# Designing a nanobody against a DUF3887 domain-containing protein

The target is a DUF3887 domain-containing protein from Oleiagrimonas sp.

Target sequence: RSRQENPMIRTQTLVISAAILSLAVTALPSRAAESARSVATCKARSGQMFDALVKKDYGKARAHFGTKMRKQFSVDRIRSVWNTLNKQAGAYKSRGLATAHAEKDFLLVSTPLKFVKGPVHAAVACDSKGRIIGLRLIPTGSAR

Starting nanobody, numbered sequentially rather than by an antibody scheme: EVQLVESGGGLVQAGGSLRLSCVASGILFFFFSLAWYRQPPGNERDWVATIRVDGTEYADSVKGRFTVSRDNAKNTLYLQMNSLEPEDTATYYCWDPYQEIWGQGTLVTVSS

Structure prediction before any mutation:
């Protein structure tokens, strides 16, 4: 068959053959496969943002922001929001399991964040390319 | 607990203007979609406008007359209503599609 005989697919050579075949095979991906990849990307980038915030690396925290999000959420602004959260909820402890799903116009990742004074629900919105375009931080259980 | 609180309703003459506010409390930061709905007396709630993370949409009946905007520093959504008509008389509600919550509403009455 042409797959096995194709010189560019020295496959048994994993990387190059797989990449070429993947490109050819995924030329017409299903909507479910595209959505799953986008959801996984949004989940990963959401986690990377929180990991960067925890380390106070606000440049890296913004690495995957979409254009509008970057304009409205400068390094100083994200630092201020993160500092306010730690002042109100106490020191950050950990984050729980992220859950994700597609909405009509964006992807949504929900992550429970654990702070000394109680949990904070984080919701991160991504566009179809996995760029972060929205953020909500909601204290739960301590909203008096 | 997240709450949405509308304000700015009142009595206004036809042709006049009002600006409604929806303040989201219990949220430290909010850059997400919100919507305005309205319920005319004796009728069901009708969609008015949505401000999304990537744009705005309006019902045909209000296009060109109503404008949504937001102030992220105050966690506030606005509805600027111009060229008001008696048919705009309704209780106006803010809707958060992610929490699936409504505000209490604010009454707008447009007199002839």
């Amino acid at each position: 068959r042409s797959r096995q005989e194709n010189p560019m697919i020295r496959t048994q050579t994993l990387v190059i053959s797989a990449a070429i075949l993947s490109l050819a095979v995924t030329a017409l991906p299903s909507r479910a496969a595209e959505s799953a990849r986008s959801v996984a990307t949004c989940k990963a980038r959401s986690g990377q943002m929180f990991d960067a915030l925890v380390k106070k690396d606000y440049g890296k925290a913004r690495a995957h922001f979409g254009t509008k999000m970057r304009k409205q959420f400068s390094v100083d602004r994200i630092r201020s929001v993160w500092n306010t959260l730690n002042k109100q909820a106490g020191a950050y402890k950990s984050r729980g399991l992220a859950t994700a799903h597609a909405e009509k116009d964006f992807l949504l990742v929900s992550t429970p964040l654990k702070f000394v004074k109680g949990p904070v629900h984080a919701a991160v919105a991504c566009d179809s390319k996995g760029r972060i375009i929205g953020l909500r931080l909601i204290p739960t259980g301590s909203a008096r | 607990e997240v709450q949405l609180v509308e304000s700015g309703g009142g009595l206004v003459q036809a042709g006049g203007s009002l600006r409604l506010s929806c303040v989201a409390s219990g949220i430290l930061f909010f850059f997400f979609s919100l919507a305005w709905y309205r319920q005319p007396p004796g009728n069901e709630r009708d969609w008015v406008a949505t401000i999304r993370v990537d744009g705005t949409e309006y019902a045909d009946s209000v296009k060109g007359r109503f404008t949504v905007s937001r102030d992220n520093a105050k966690n506030t959504l606005y509805l600027q209503m111009n060229s008001l008509e008696p048919e705009d008389t309704a209780t106006y509600y803010c809707w958060d599609p992610y929490q699936e919550i409504w505000g209490q509403g604010t009454l707008v009455t447009v007199s002839s």

Every structure and every verdict on binding here is a prediction from a modelled interface, not a measurement.

## The binder's CDR loops

The first variant changes Leu28 to Trp in CDR1 and ranks about level with the starting design. Neither molecule can be placed reliably on the target, so there are no contacts to compare. The starting sequence remains the working design.

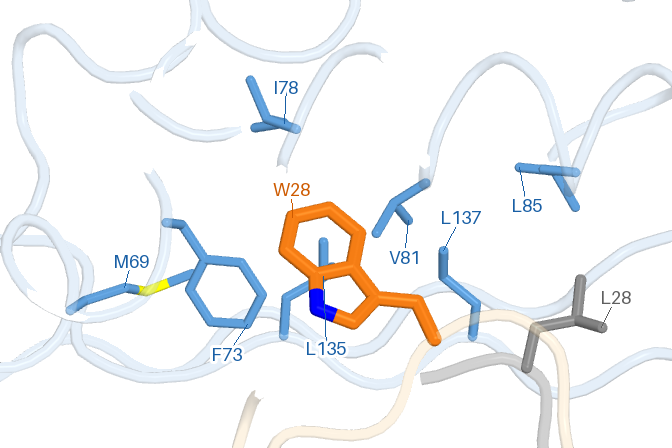
Leu28 to Trp near target Met69, Phe73, Val81 and Leu137, with the old side chain in gray, the new one in orange and target residues in blue. Only one of the repeated predictions is pictured each time, with dashes for its possible hydrogen bonds; the text goes by what most predictions agree on, which may be fewer bonds.

Changing Asp54 to Trp in CDR2 together with Gln99 to Pro in CDR3 lowers the ranking. The placement is still uncertain, so contacts cannot explain the drop, and neither edit is kept.

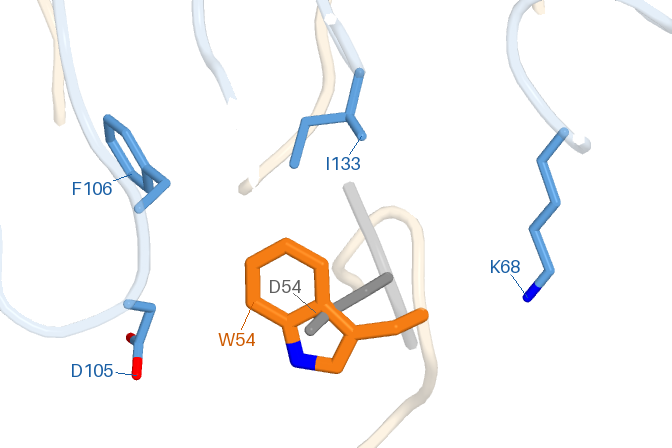
Asp54 to Trp, with target Lys68, Asp105, Phe106 and Ile133.

A variant with Phe31 to Tyr and Phe32 to Tyr, both in CDR1, ranks lower. Each edit adds a hydroxyl to an aromatic ring, which can be costly if it is buried without a partner. With no dependable model of the complex, that is only a possibility. Both phenylalanines stay.

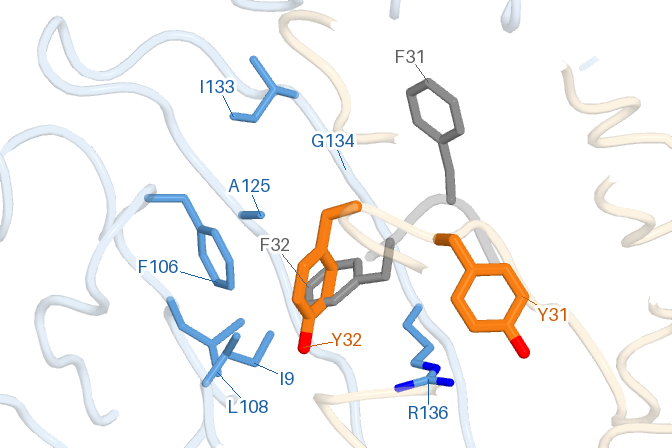
Phe31 to Tyr and Phe32 to Tyr, with target Phe106, Leu108, Ala125, Ile133 and Arg136.

With Phe29 to Asp in CDR1 and Val53 to Pro in CDR2, the nanobody ranks higher. It now takes a well-defined position on the target. Binder Asp29 forms a salt bridge with Arg136 on a target strand, while binder Pro53 rests against target Phe106, Ala125 and Ile133.

Both matches make chemical sense: a carboxylate meets a positive side chain, and a compact nonpolar ring meets a hydrophobic patch. Proline may also steady the loop by restricting its backbone. This variant cannot divide the credit, and both edits enter the working design.

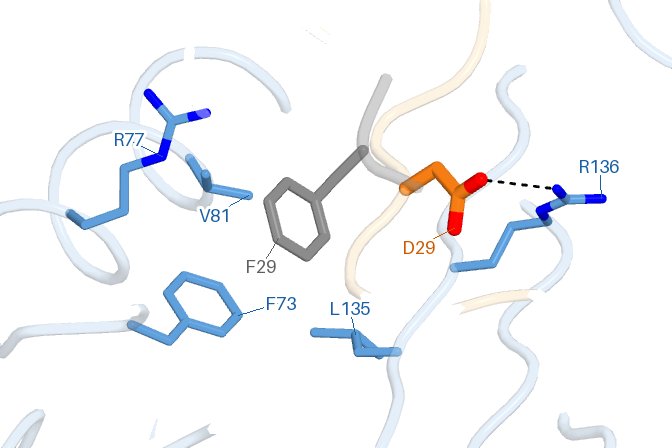
Phe29 to Asp, with target Phe73, Arg77, Val81, Leu135 and Arg136.

## Binder position 29 and CDR2

Next come Asp29 to Tyr and Pro53 to Val, and the variant ranks lower. The binder shifts on the target. Its Tyr29 gives up the salt bridge, lies against target Phe73 and Val81, and makes a backbone-to-backbone hydrogen bond with target Leu137. Of the target patch that proline covers, Val53 reaches only Ile133.

Elsewhere, binder Phe32 gains contact with target Phe106, but binder Ile27 leaves target Arg136 and binder Asp54 moves away from target Asp105. The new aromatic contacts apparently do not repay what is lost, so Asp29 and Pro53 stay.

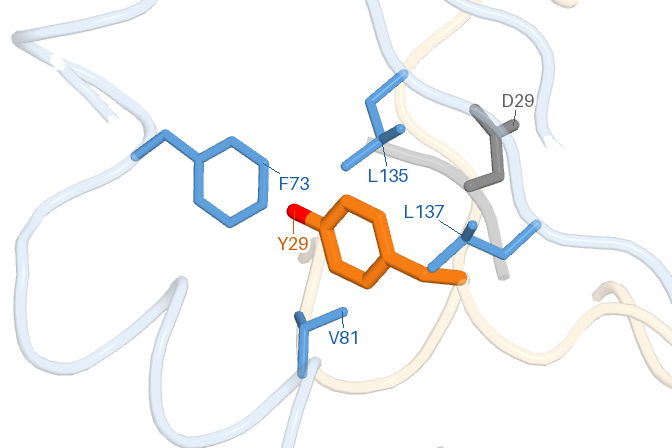
Asp29 to Tyr, with the old binder laid onto the new pose, beside target Phe73, Val81, Leu135 and Leu137.

Pairing Asp29 to Tyr with Arg52 to Trp in CDR2 sends the ranking far lower. In the working design, Asp29 pairs with target Arg136 and Arg52 leans on target Phe106. With both replaced by aromatics, the binder no longer has a reliable placement. Either loss could be responsible, and both edits are dropped.

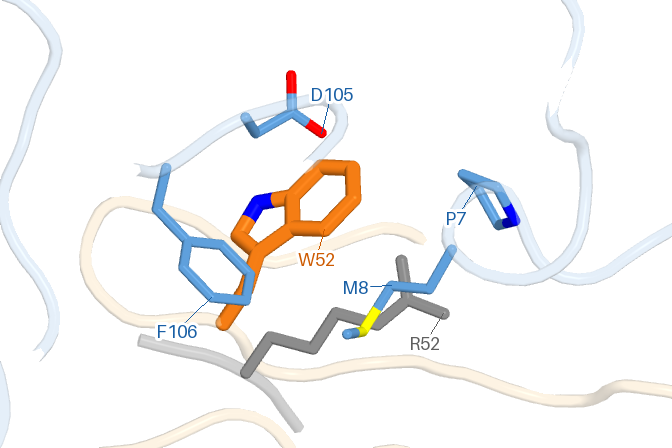
Arg52 to Trp, with target Pro7, Met8, Asp105 and Phe106.

The single edit Asp54 to Thr in CDR2 ranks higher. The binder's aspartate sits against Asp105 in a target loop, bringing negative charges together. Threonine is neutral, hydrogen bonds to that same Asp105, and fits against both it and target Phe106.

Binder Ile27 also gains contact with target Ile138, while a backbone hydrogen bond between binder Asn72 and target Arg77 disappears. The likeliest reason for the gain is that a repulsion has become a hydrogen bond. Thr54 joins the working design.

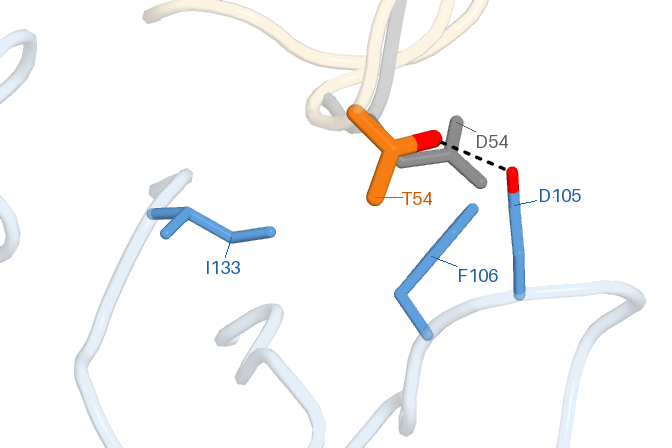
Asp54 to Thr, with target Asp105, Phe106 and Ile133.

## The target strand around Arg136

The variant combining Ser33 to Ile in CDR1 with Asp96 to Thr in CDR3 ranks lower. Binder Ser33 only grazes target Phe106 and Arg136, whereas isoleucine presses on the former and has a backbone hydrogen bond to the latter. At binder position 96, a salt bridge with target Arg136 becomes a hydrogen bond from a neutral side chain.

Binder Glu44 and Arg45 pick up contacts with target Arg3, including a salt bridge from the glutamate, and binder Phe30 loses its packing against target Leu135. Removing a negative partner of Arg136 plausibly outweighs the additions, though the edits are not tested separately. Neither is carried forward.

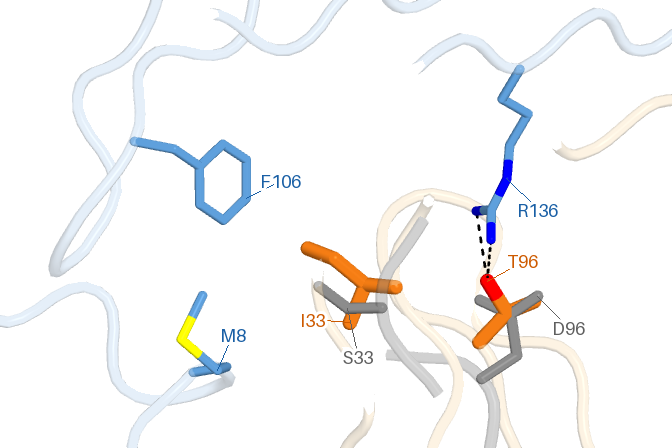
Ser33 to Ile and Asp96 to Thr, with target Met8, Phe106 and Arg136.

Ile27 to Thr in CDR1 and Glu57 to Asp in CDR2 together move the design higher. Binder Ile27 lies against target Arg136 and Ile138, while the smaller threonine instead hydrogen bonds to the backbone of target Leu137. Shortening binder Glu57 removes its salt bridge with target Lys104 and leaves Asp57 with no lasting contact.

Meanwhile, binder Arg52 gains a salt bridge with target Asp105, and Val2 in the binder's framework settles against target Ile138. The benefit may lie in the new hydrogen bond, in these indirect gains, or in both. The working design takes both edits.

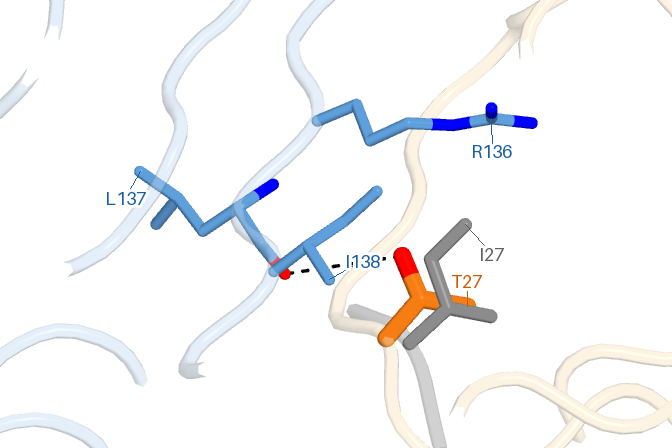
Ile27 to Thr, with target Arg136, Leu137 and Ile138.

## The target loop around Asp105

A variant carrying Thr54 to Glu in CDR2 and Gln99 to Glu in CDR3 ranks far lower. Binder position 54 loses its hydrogen bond to target Asp105 and its packing on that loop. The longer glutamate reaches target Ile133 and brings its charge close to target Asp127. Binder position 99 touches target Ile138 before and after, so suspicion falls mainly on Glu54, although the added charge at 99 could contribute. The working design is unchanged.

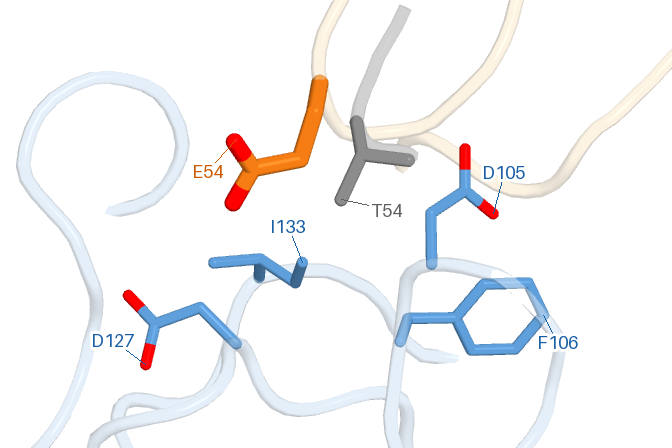
Thr54 to Glu, with target Asp105, Phe106, Asp127 and Ile133.

Changing Ser33 to Val along with Thr54 to Tyr also gives a far lower ranking. Binder Val33 makes firmer contact with target Phe106 than serine does, and Tyr54 spreads across target Asp105, Phe106, Asp127 and Ile133. However, the hydrogen bond to Asp105 is gone, and binder Val2 parts from target Ile138. Broader packing seems a poor substitute for threonine's small, polar fit, though Val33 may share the blame. Both edits are set aside.

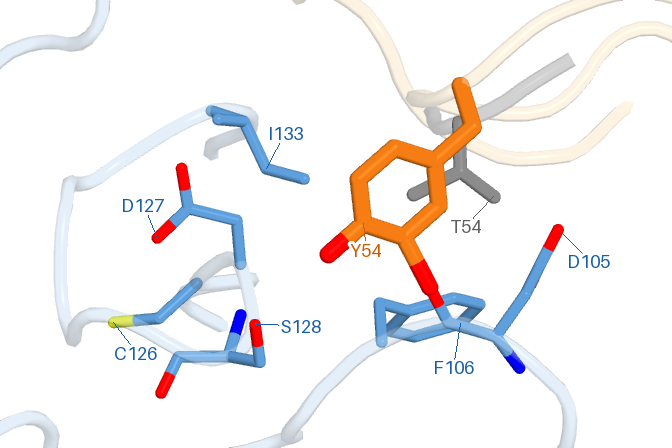
Thr54 to Tyr, with target Asp105, Phe106, Asp127 and Ile133.

## CDR1 and the edges of the interface

On its own, Leu34 to Met in CDR1 ranks lower. The binder's leucine just brushes target Arg136, and methionine makes no consistent contact. Binder Val2 again loses target Ile138. These small changes explain little, though leucine may help support the binder's own loops, and it is retained.

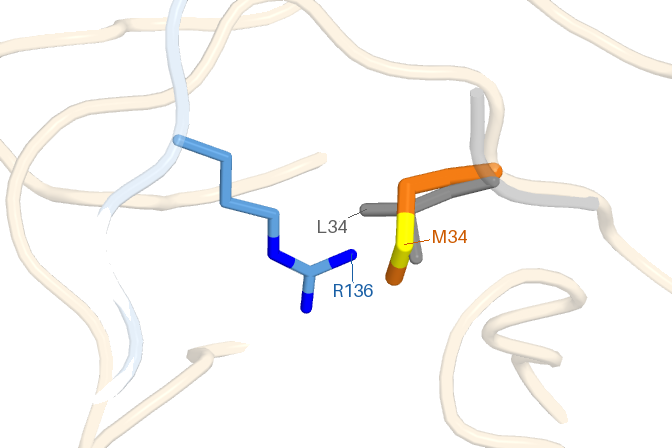
Leu34 to Met, with target Arg136.

The ranking is lower for Asp29 to Trp in CDR1. Tryptophan lies against target Arg136 but cannot form aspartate's salt bridge, and binder Phe30 loses contact with target Val81. Here position 29 changes alone, so the result shows that aspartate is preferred to this large aromatic, probably for its charge and perhaps also for its size. That reading fits both Tyr29 variants, and Asp29 stays.

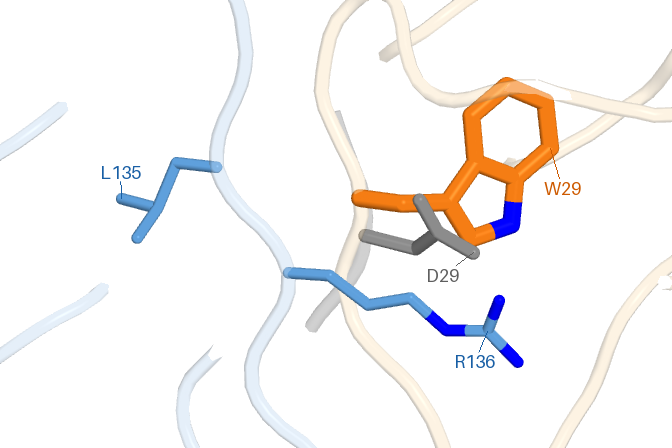
Asp29 to Trp, with target Leu135 and Arg136.

With Gly55 to Ser in CDR2 and Pro97 to Lys in CDR3, the design ranks far lower. Neither original residue has a steady partner on the target. Ser55 adds a hydrogen bond to target Asp105, and Lys97 a salt bridge with target Glu103, but binder Thr54 loses target Phe106 and binder Val2 loses target Ile138.

The contacts do not readily explain so large a fall. Glycine permits unusual backbone angles and proline restricts them, so replacing either may disturb the shape of a loop. Neither edit is kept.

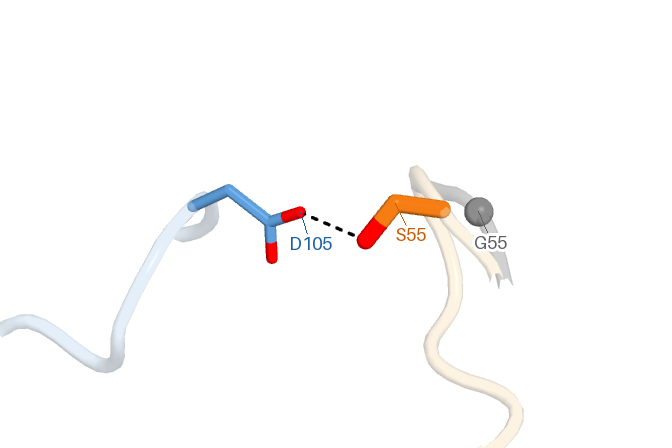
Gly55 to Ser, with target Asp105.

Phe31 to Asn in CDR1, combined with Thr54 to Glu in CDR2, ranks far lower. Binder Phe31 lies against Lys68, Met69 and Gln72 in a helical part of the target, and asparagine trades that packing for a hydrogen bond to the backbone of target Ile133. Binder Glu54 again leaves the target's Asp105 loop for Ile133, near the like charge of Asp127, and binder Val2 loses target Ile138. Both edits plausibly cost something, and both are discarded.

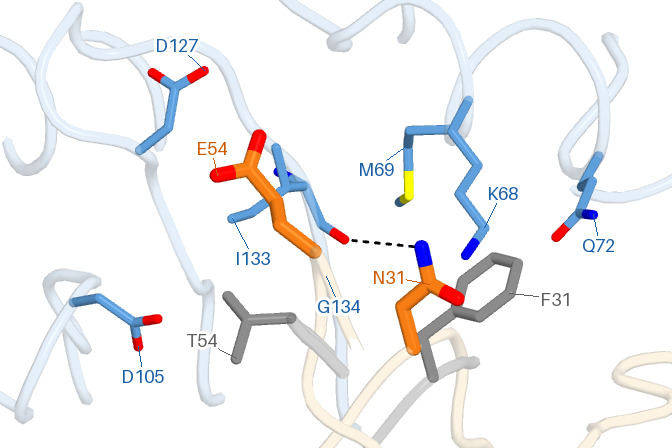
Phe31 to Asn and Thr54 to Glu, with target Lys68, Met69, Gln72, Asp105, Asp127 and Ile133.

## The whole interface

The best design overall carries Ile27 to Thr, Phe29 to Asp, Val53 to Pro, Asp54 to Thr and Glu57 to Asp. It ranks far higher than the start, and its interface is predicted with confidence.

Final sequence: EVQLVESGGGLVQAGGSLRLSCVASGTLDFFFSLAWYRQPPGNERDWVATIRPTGTDYADSVKGRFTVSRDNAKNTLYLQMNSLEPEDTATYYCWDPYQEIWGQGTLVTVSS

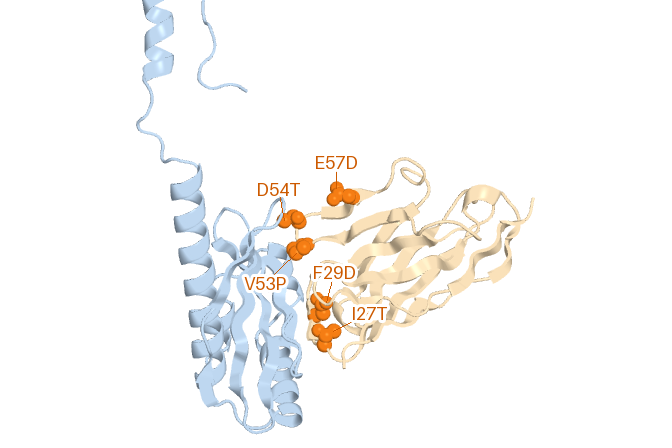
The final complex, with the target in pale blue, the binder in pale orange and side chains that differ from the start as orange spheres.

The predictions favor a binder whose CDR1 follows the target strand around Arg136. Binder Thr27 and the backbone of Leu28 hydrogen bond to the backbone of target Leu137, and the backbone of binder Phe30 pairs with that of target Leu135. Acidic side chains at binder positions 29 and 96 meet Arg136 itself, with the clearest evidence at 29.

Aromatic residues supply much of the surrounding packing. Binder Phe30 covers target Phe73, Arg77 and Val81, binder Phe31 meets the helix around target Met69, and binder Phe32 lies across the strands bearing target Leu108, Ala125 and Leu135. Binder Tyr98 touches target Glu103 and Leu108, while binder Val2 and Gln99 rest on target Ile138.

In CDR2, the modelled interface favors a positive Arg52 and a small, neutral, hydrogen-bonding Thr54 facing target Asp105, with a compact Pro53 on the hydrophobic patch beside them.

The predictions argue against aromatics at binder position 29, acids at 54 and methionine at 34. From paired edits, and so less certainly, they also discourage bulky rings at 54, branched nonpolar residues at 33, and replacing Phe31, Phe32, Arg52, Gly55, Asp96 or Pro97. Against this target they tend to reward matched charges and well-fitted side chains over simply adding contact.